Replacements in a minibinder against a Chloroflexota UspA domain protein

The binder covered a largely hydrophobic surface of its target, a UspA domain protein from Chloroflexota, made up of an exposed strand edge and the helices flanking it. The 63-residue binder paired its first strand with that edge and laid a helix on either side. All structures and outcomes described here were computed, and none was measured.

Target sequence: MLPWRREEHPTGIDKFRGILVAIGDNPMDEAVVKFACWLTKGTKTPIYAVHVIEMPWTEPVDASPDEDVSIRADKVLERAQAIADSIGARIDLDLLQARTAGTAIVDEATARDCDLIVVGLPYKRKHGEYYMGTTIPYILEHAPMKVIVLRGTQS

Starting binder: MRRSRGRLAVFIYNKSRNRVYIIYDDPDGSDGSDEARRRIREALAEGPASPSMSLEEFLDLDR

This is the structural model for those sequences.
Amino acid sequence: MLPWRREEHPTGIDKFRGILVAIGDNPMDEAVVKFACWLTKGTKTPIYAVHVIEMPWTEPVDASPDEDVSIRADKVLERAQAIADSIGARIDLDLLQARTAGTAIVDEATARDCDLIVVGLPYKRKHGEYYMGTTIPYILEHAPMKVIVLRGTQS
Amino acid sequence: MRRSRGRLAVFIYNKSRNRVYIIYDDPDGSDGSDEARRRIREALAEGPASPSMSLEEFLDLDR
Repeated sequence: MLPWRREEHPTGIDKFRGILVAIGDNPMDEAVVKFACWLTKGTKTPIYAVHVIEMPWTEPVDASPDEDVSIRADKVLERAQAIADSIGARIDLDLLQARTAGTAIVDEATARDCDLIVVGLPYKRKHGEYYMGTTIPYILEHAPMKVIVLRGTQS
Repeated sequence: MRRSRGRLAVFIYNKSRNRVYIIYDDPDGSDGSDEARRRIREALAEGPASPSMSLEEFLDLDR
């Protein structure tokens, strides 16, 4: 082994084995995708942009979603790809079906050996526009890796 | 004078320390801040000594 060979360590993000970005049909999707791409700029760190279709308990989790649900999910993924394309960044898209989004996100990040989960949370939920729900609290309480919550305010 | 129309705040949860670290910034780079990106990358690698809160305190921020 040549002793002069040195790895670049100025940021540490280039050592991350993967970053999972949770996207849904809400106003934070663009910000979350752009943030992950901006954060990893100049590295080869893979970004997995993942959307979860929550399947009602009245259906098998592996059932085909209703057509309108499938179309909306496809649009979420298409928008994420278009955002990455517009800034010259590479992302990998995935669509999951599960009973609860939080569980699916944590399990997927673990399965892909991710070091980071990125989620978006709209600001000002107390005034009725957006609700934190159970997904982000579940991720924060159960994820074994670091989590970034990106909070935005609406004008 | 223009105010931020949609300011973005960055919170970093470090599970091993059970602390939420607070970084307020414009992370999409619209103002060209390489300094903000460097600070966020450093916080992810090392965990900052900057302000932090417990998970419970973070979940209550909407109050």

Each mutant was made from, and compared with, the best design up to that point, called the reference.

1. For A9T with A45E, the predicted verdict was improved binding. On the binder's first strand, T9 kept alanine's backbone hydrogen bond with target R151 and added a hydrogen bond to target Y123. On the first helix, A45 had only grazed target T11 and G12, whereas the longer E45 rested against both and hydrogen-bonded to the G12 backbone. Either new polar contact could have helped, and both replacements entered the reference.

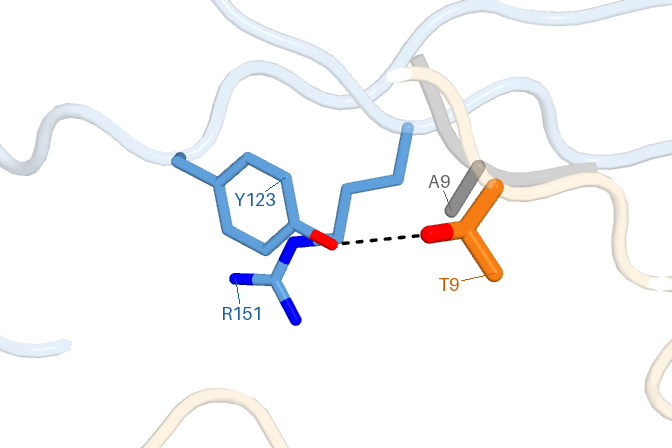
A9T beside target Y123 and R151, with the old side chain gray, the new one orange and target residues blue. Only one of the repeated predictions is pictured each time, with dashes for its possible hydrogen bonds; the description keeps to bonds found in a majority of the models.

2. Were the binder to take on T9I and Y13E, the predicted result would be a large loss of binding. The mutant could not be placed reliably on the target. Isoleucine lacked the hydroxyl that T9 could offer target Y123, and glutamate put a charge where the Y13 ring had lain against target L140. Either could have unsettled the paired strand, and the pair was dropped.

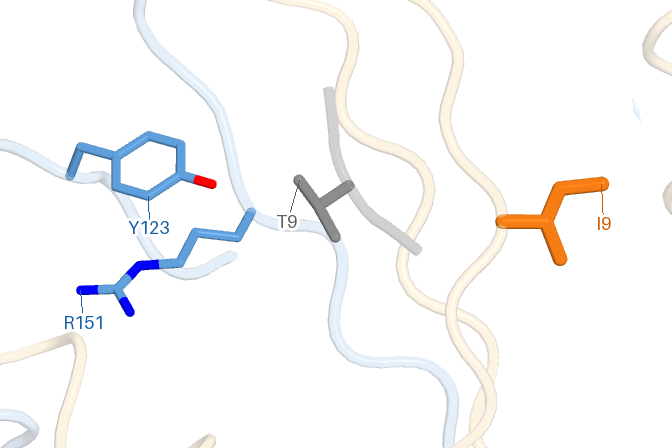
T9I near target Y123 and R151, with the mutant laid onto the earlier design's pose.

3. E42L with F58D greatly weakened predicted binding, again leaving no trustworthy model of the complex. Binder E42, on the first helix, had made no lasting contact with the target. F58, on the second helix, had sat against target L140 and V149, a nonpolar patch where burying an aspartate would be costly. The reference stood.

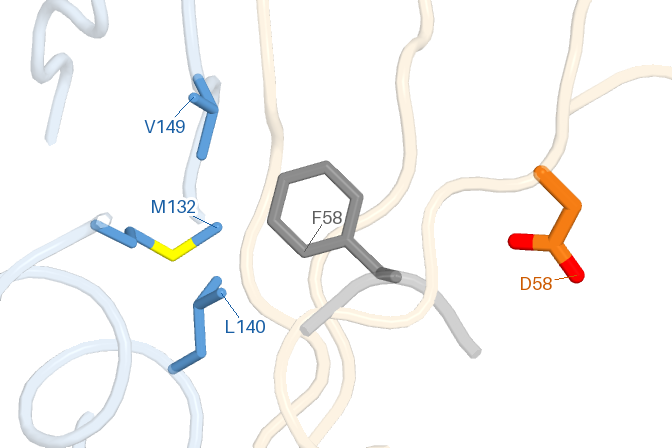
F58D near target M132, L140 and V149, with the mutant laid onto the earlier design's pose.

4. E42L alone was probably a neutral change, by the prediction, and was not kept. Leucine engaged the target no more steadily than glutamate had, and only minor contacts changed elsewhere. This pointed to F58D as the damaging half of the previous mutant.

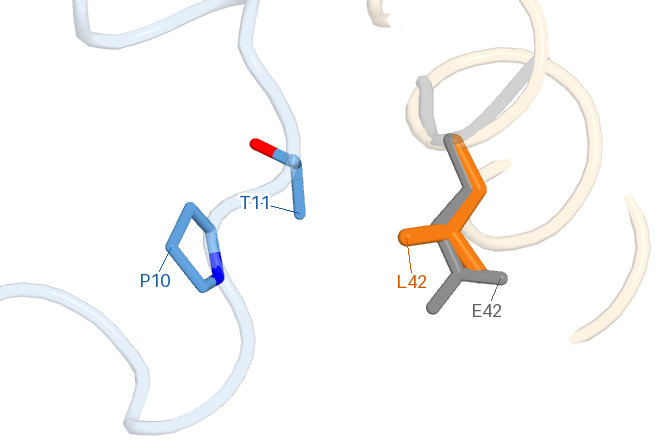
E42L with target P10 and T11.

5. Modelling R41D with F58A suggested far poorer binding, and no dependable pose emerged. Binder R41 had leaned on target I13 and L39 and hydrogen-bonded to the backbone of target L39 and K41, which a short, acidic aspartate could hardly reproduce. Alanine at 58 removed the ring from the hydrophobic patch. The two effects could not be separated, and neither replacement was retained.

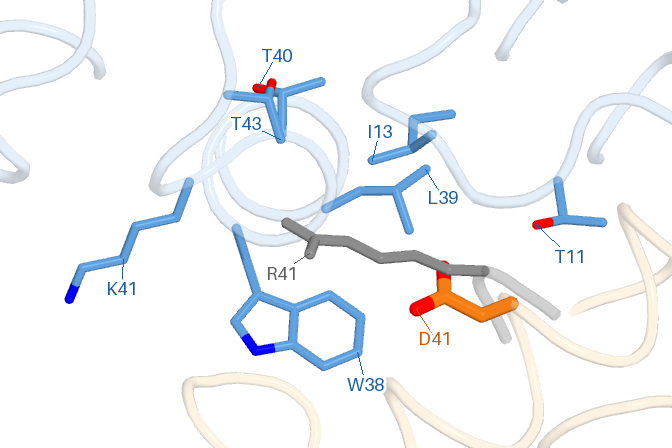
R41D among target residues including I13, L39 and K41.

6. L8S with L44Y amounted to a predicted setback. Binder S8 still touched target L150, as leucine had. On the first helix, L44 had nestled against target L116 and I148, with a backbone hydrogen bond to target K146. Y44 instead lay against target F16 and K146 and hydrogen-bonded to the backbone of target D115, while binder R37 and R41 lost hold of target L39. The larger ring may have displaced the helix, though the serine could also have contributed. Both were discarded.

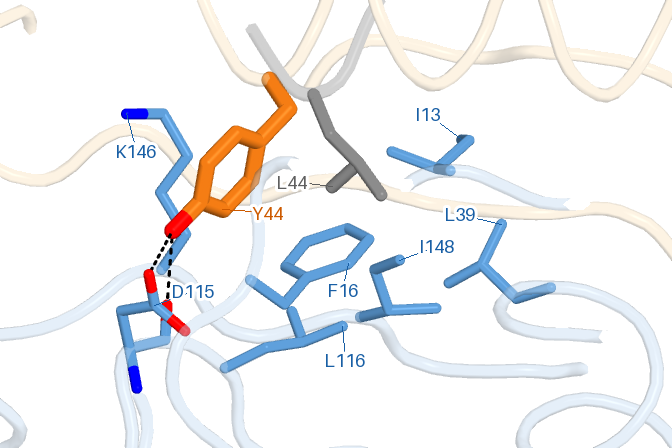
L44Y among target residues including F16, D115, L116, K146 and I148.

7. For Y13H with E42Y, the computed verdict was much worse binding, with no credible placement of the binder. Histidine was smaller and more polar than the tyrosine that had covered target L140 and paired through its backbone with target V147. Since binder position 42 had tolerated leucine, suspicion fell on Y13H, although a tyrosine at 42 was never tested alone. The reference was unchanged.

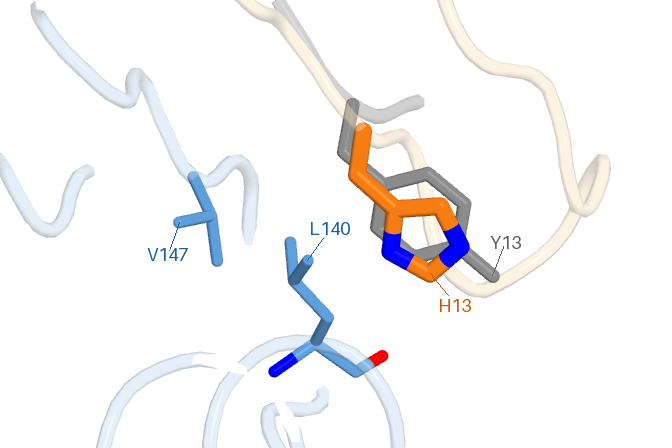
Y13H beside target L140 and V147.

8. With I40V and D62I, the expected result was essentially no change in binding. Binder I40 had touched target F35, W38 and L39, and the shorter valine reached only L39. Near the binder's C-terminus, D62 had formed a salt bridge with target R151 and both packed and hydrogen-bonded against target M132; isoleucine traded these for contact with target L121. Either the lost contacts mattered little or the new packing offset them. The pair was not adopted.

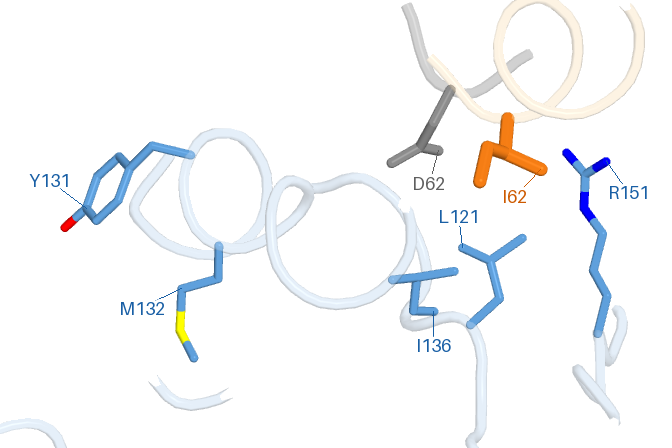
D62I among target residues including L121, M132 and R151.

9. I12V strengthened predicted binding and was carried forward. On the binder's paired strand, valine met target I148 just as isoleucine had, but the pose shifted. Binder R5, L8 and Y13 gained contacts with target W38, F35 and V147, respectively, while the first helix gave up some contact with target W38 and L39. Removing one methyl group may have let the strand seat more comfortably.

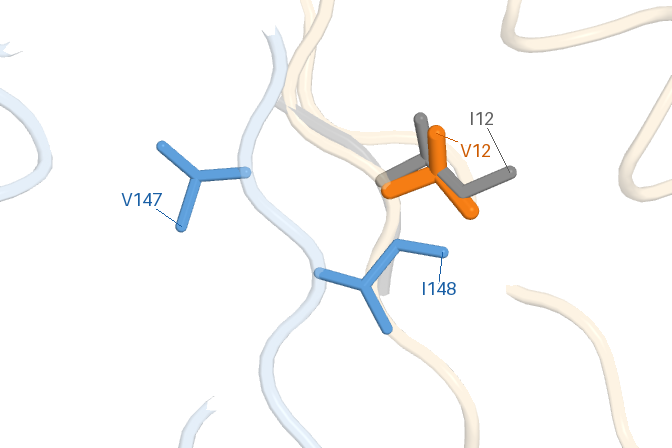
I12V beside target V147 and I148.

10. L8N with L55F was predicted to make a much worse binder and was set aside. Binder N8 kept leucine's contact with target L150 but lost target F35. On the second helix, F55 lay against target L140 as L55 had. A polar amide in nonpolar surroundings or a crowded ring could have been responsible, but the modest contact changes did not explain so large a drop.

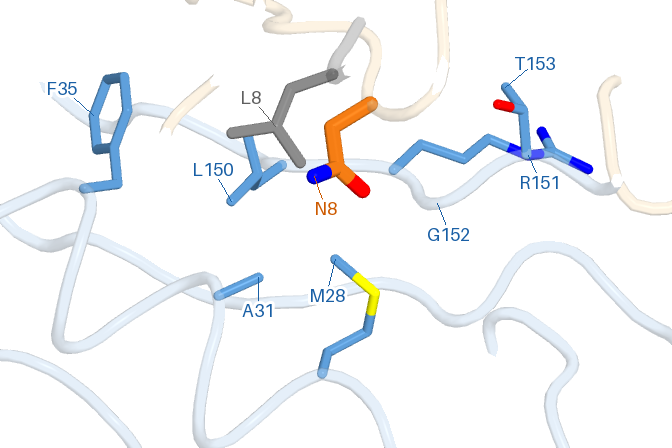
L8N among target residues including F35 and L150.

11. The calculation for F58V suggested far poorer binding. Binder F58 had spanned target M132, L140 and V149, whereas valine held no persistent contact, and several binder contacts with target F35 and W38 were rearranged. This single replacement implied that being hydrophobic was not enough: the position seemed to need the ring's size and reach, consistent with the aspartate and alanine mutants. F58 stayed.

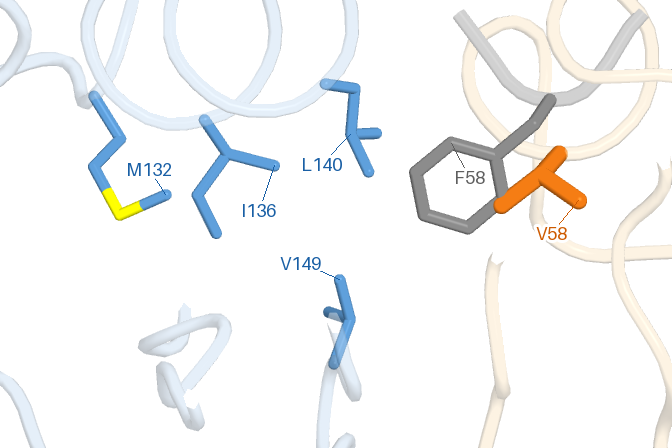
F58V facing target M132, I136, L140 and V149.

12. F11Y came out as a neutral change in the prediction. Like phenylalanine, binder Y11 paired through its backbone with target V149 and lay against target V149 and R151. The added hydroxyl found no evident partner, and the reference kept F11.

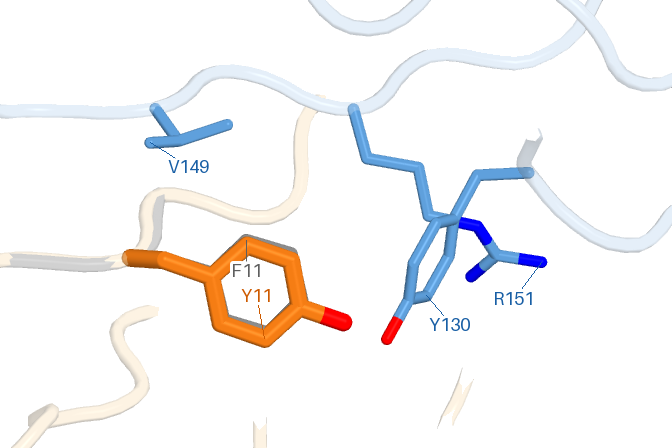
F11Y beside target Y130, V149 and R151.

13. For L8T with R41L, the modelled verdict was worse binding. Binder T8 retained target L150 but lost F35, and L41 touched target I13 as arginine had in this reference. Binder V10 also came away from target L150, and binder R5 and S33 from target W38. Every mutant with a polar residue at 8 had now fared worse, but each carried a second replacement, so the cause remained open. This pair was dropped too.

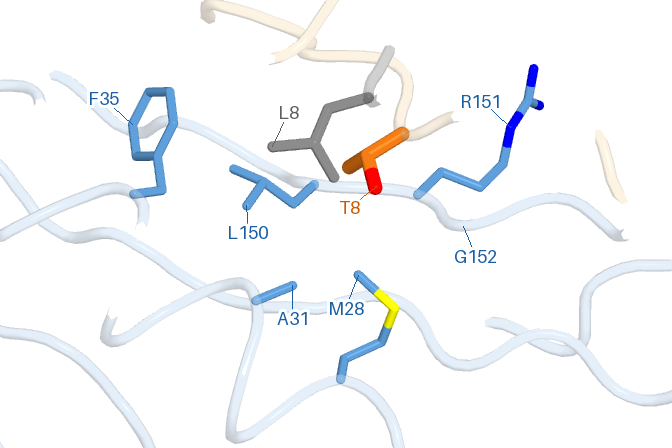
L8T among target residues including F35 and L150.

14. Were V10I and V12A introduced, the predicted result would be a loss of binding. Binder I10 preserved valine's contacts with target F35 and L150, but A12 only brushed target V147 and I148, where V12 had packed against I148. Alanine may have been too small, and it favors strands less than valine does, although the extra bulk at 10 could not be excluded as a cause. Both valines remained.

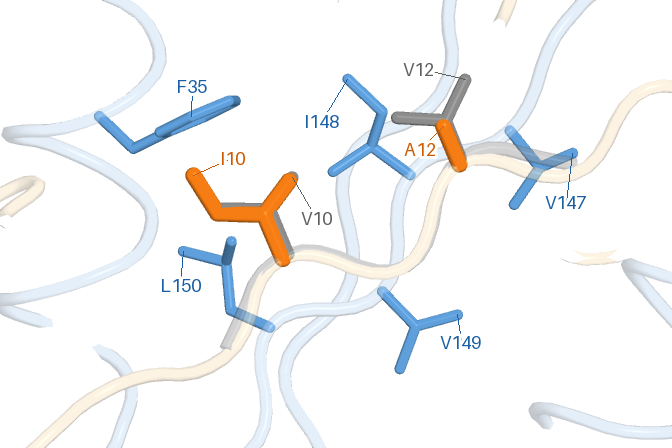
V10I and V12A among target residues including F35, V147, I148 and L150.

15. K15P with G32P, both in binder loops, strengthened predicted binding. K15 had hydrogen-bonded to the backbone of target E141 and A143, whereas P15 rested on target M145 and K146. G32 had scarcely reached target W38, but P32 lay against both F35 and W38. Binder D31 also gained contact with W38, while binder R5 and S33 lost it and L8 left F35. Proline rings suit aromatic surfaces and may also have stiffened the loops. Neither replacement could be credited alone, and both entered the reference.

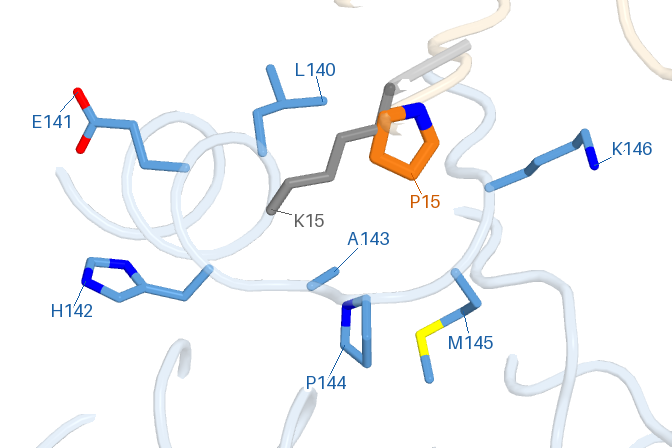
K15P among target residues including E141, A143, M145 and K146.

16. F11Y with S30G was expected to give a worse binder and was not kept. Binder Y11 retained its backbone pairing and packing with target V149 but this time lost target R151. Neither serine nor glycine at binder position 30 engaged the target steadily. Because F11Y had been neutral earlier, a more flexible loop was a plausible cause, though the tyrosine might have behaved differently in this reference.

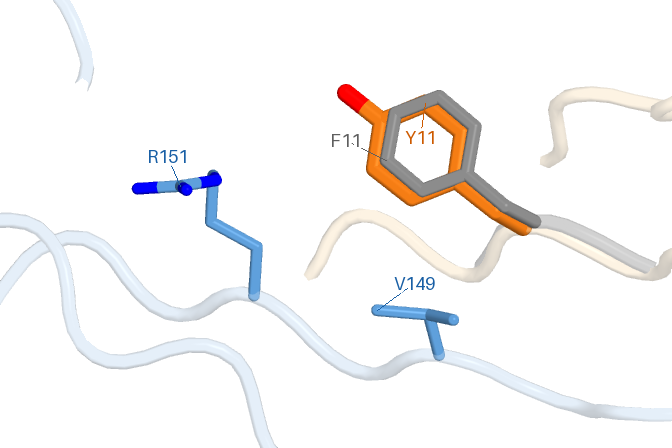
F11Y beside target V149 and R151.

The best design was mutant 15, carrying A9T, I12V, K15P, G32P and A45E. It was predicted to bind far better than the starting binder, with a confidently modelled interface.

Final binder: MRRSRGRLTVFVYNPSRNRVYIIYDDPDGSDPSDEARRRIREALEEGPASPSMSLEEFLDLDR

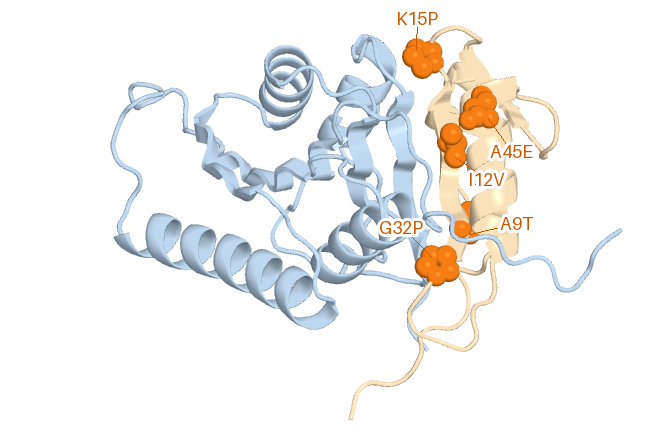
The final complex, with the target pale blue, the binder pale orange and the side chains that differ from the start as orange spheres.

The predictions favored a binder strand pairing through positions 9, 11 and 13 with target R151, V149 and V147. Along it, they favored threonine at 9, valines at 10 and 12 against target F35, L150 and I148, either phenylalanine or tyrosine at 11, and tyrosine at 13 over target L140. The clearest requirement was a large hydrophobic side chain at binder 58, with phenylalanine covering target M132 and L140 alongside binder L55. On the other flank, the preferred design kept binder I40 against target F35 and W38, R41 against target I13 and L44 against target F16 and K146. Glutamate at 45 and the prolines at 15 and 32 were favored only as members of pairs, while leucine at 42 made little difference. The predictions argued most firmly against shrinking F58 or making it acidic and, from paired replacements only, against polar residues at 8, alanine at 12, glutamate or histidine at 13, glycine at 30 and tyrosine at 44.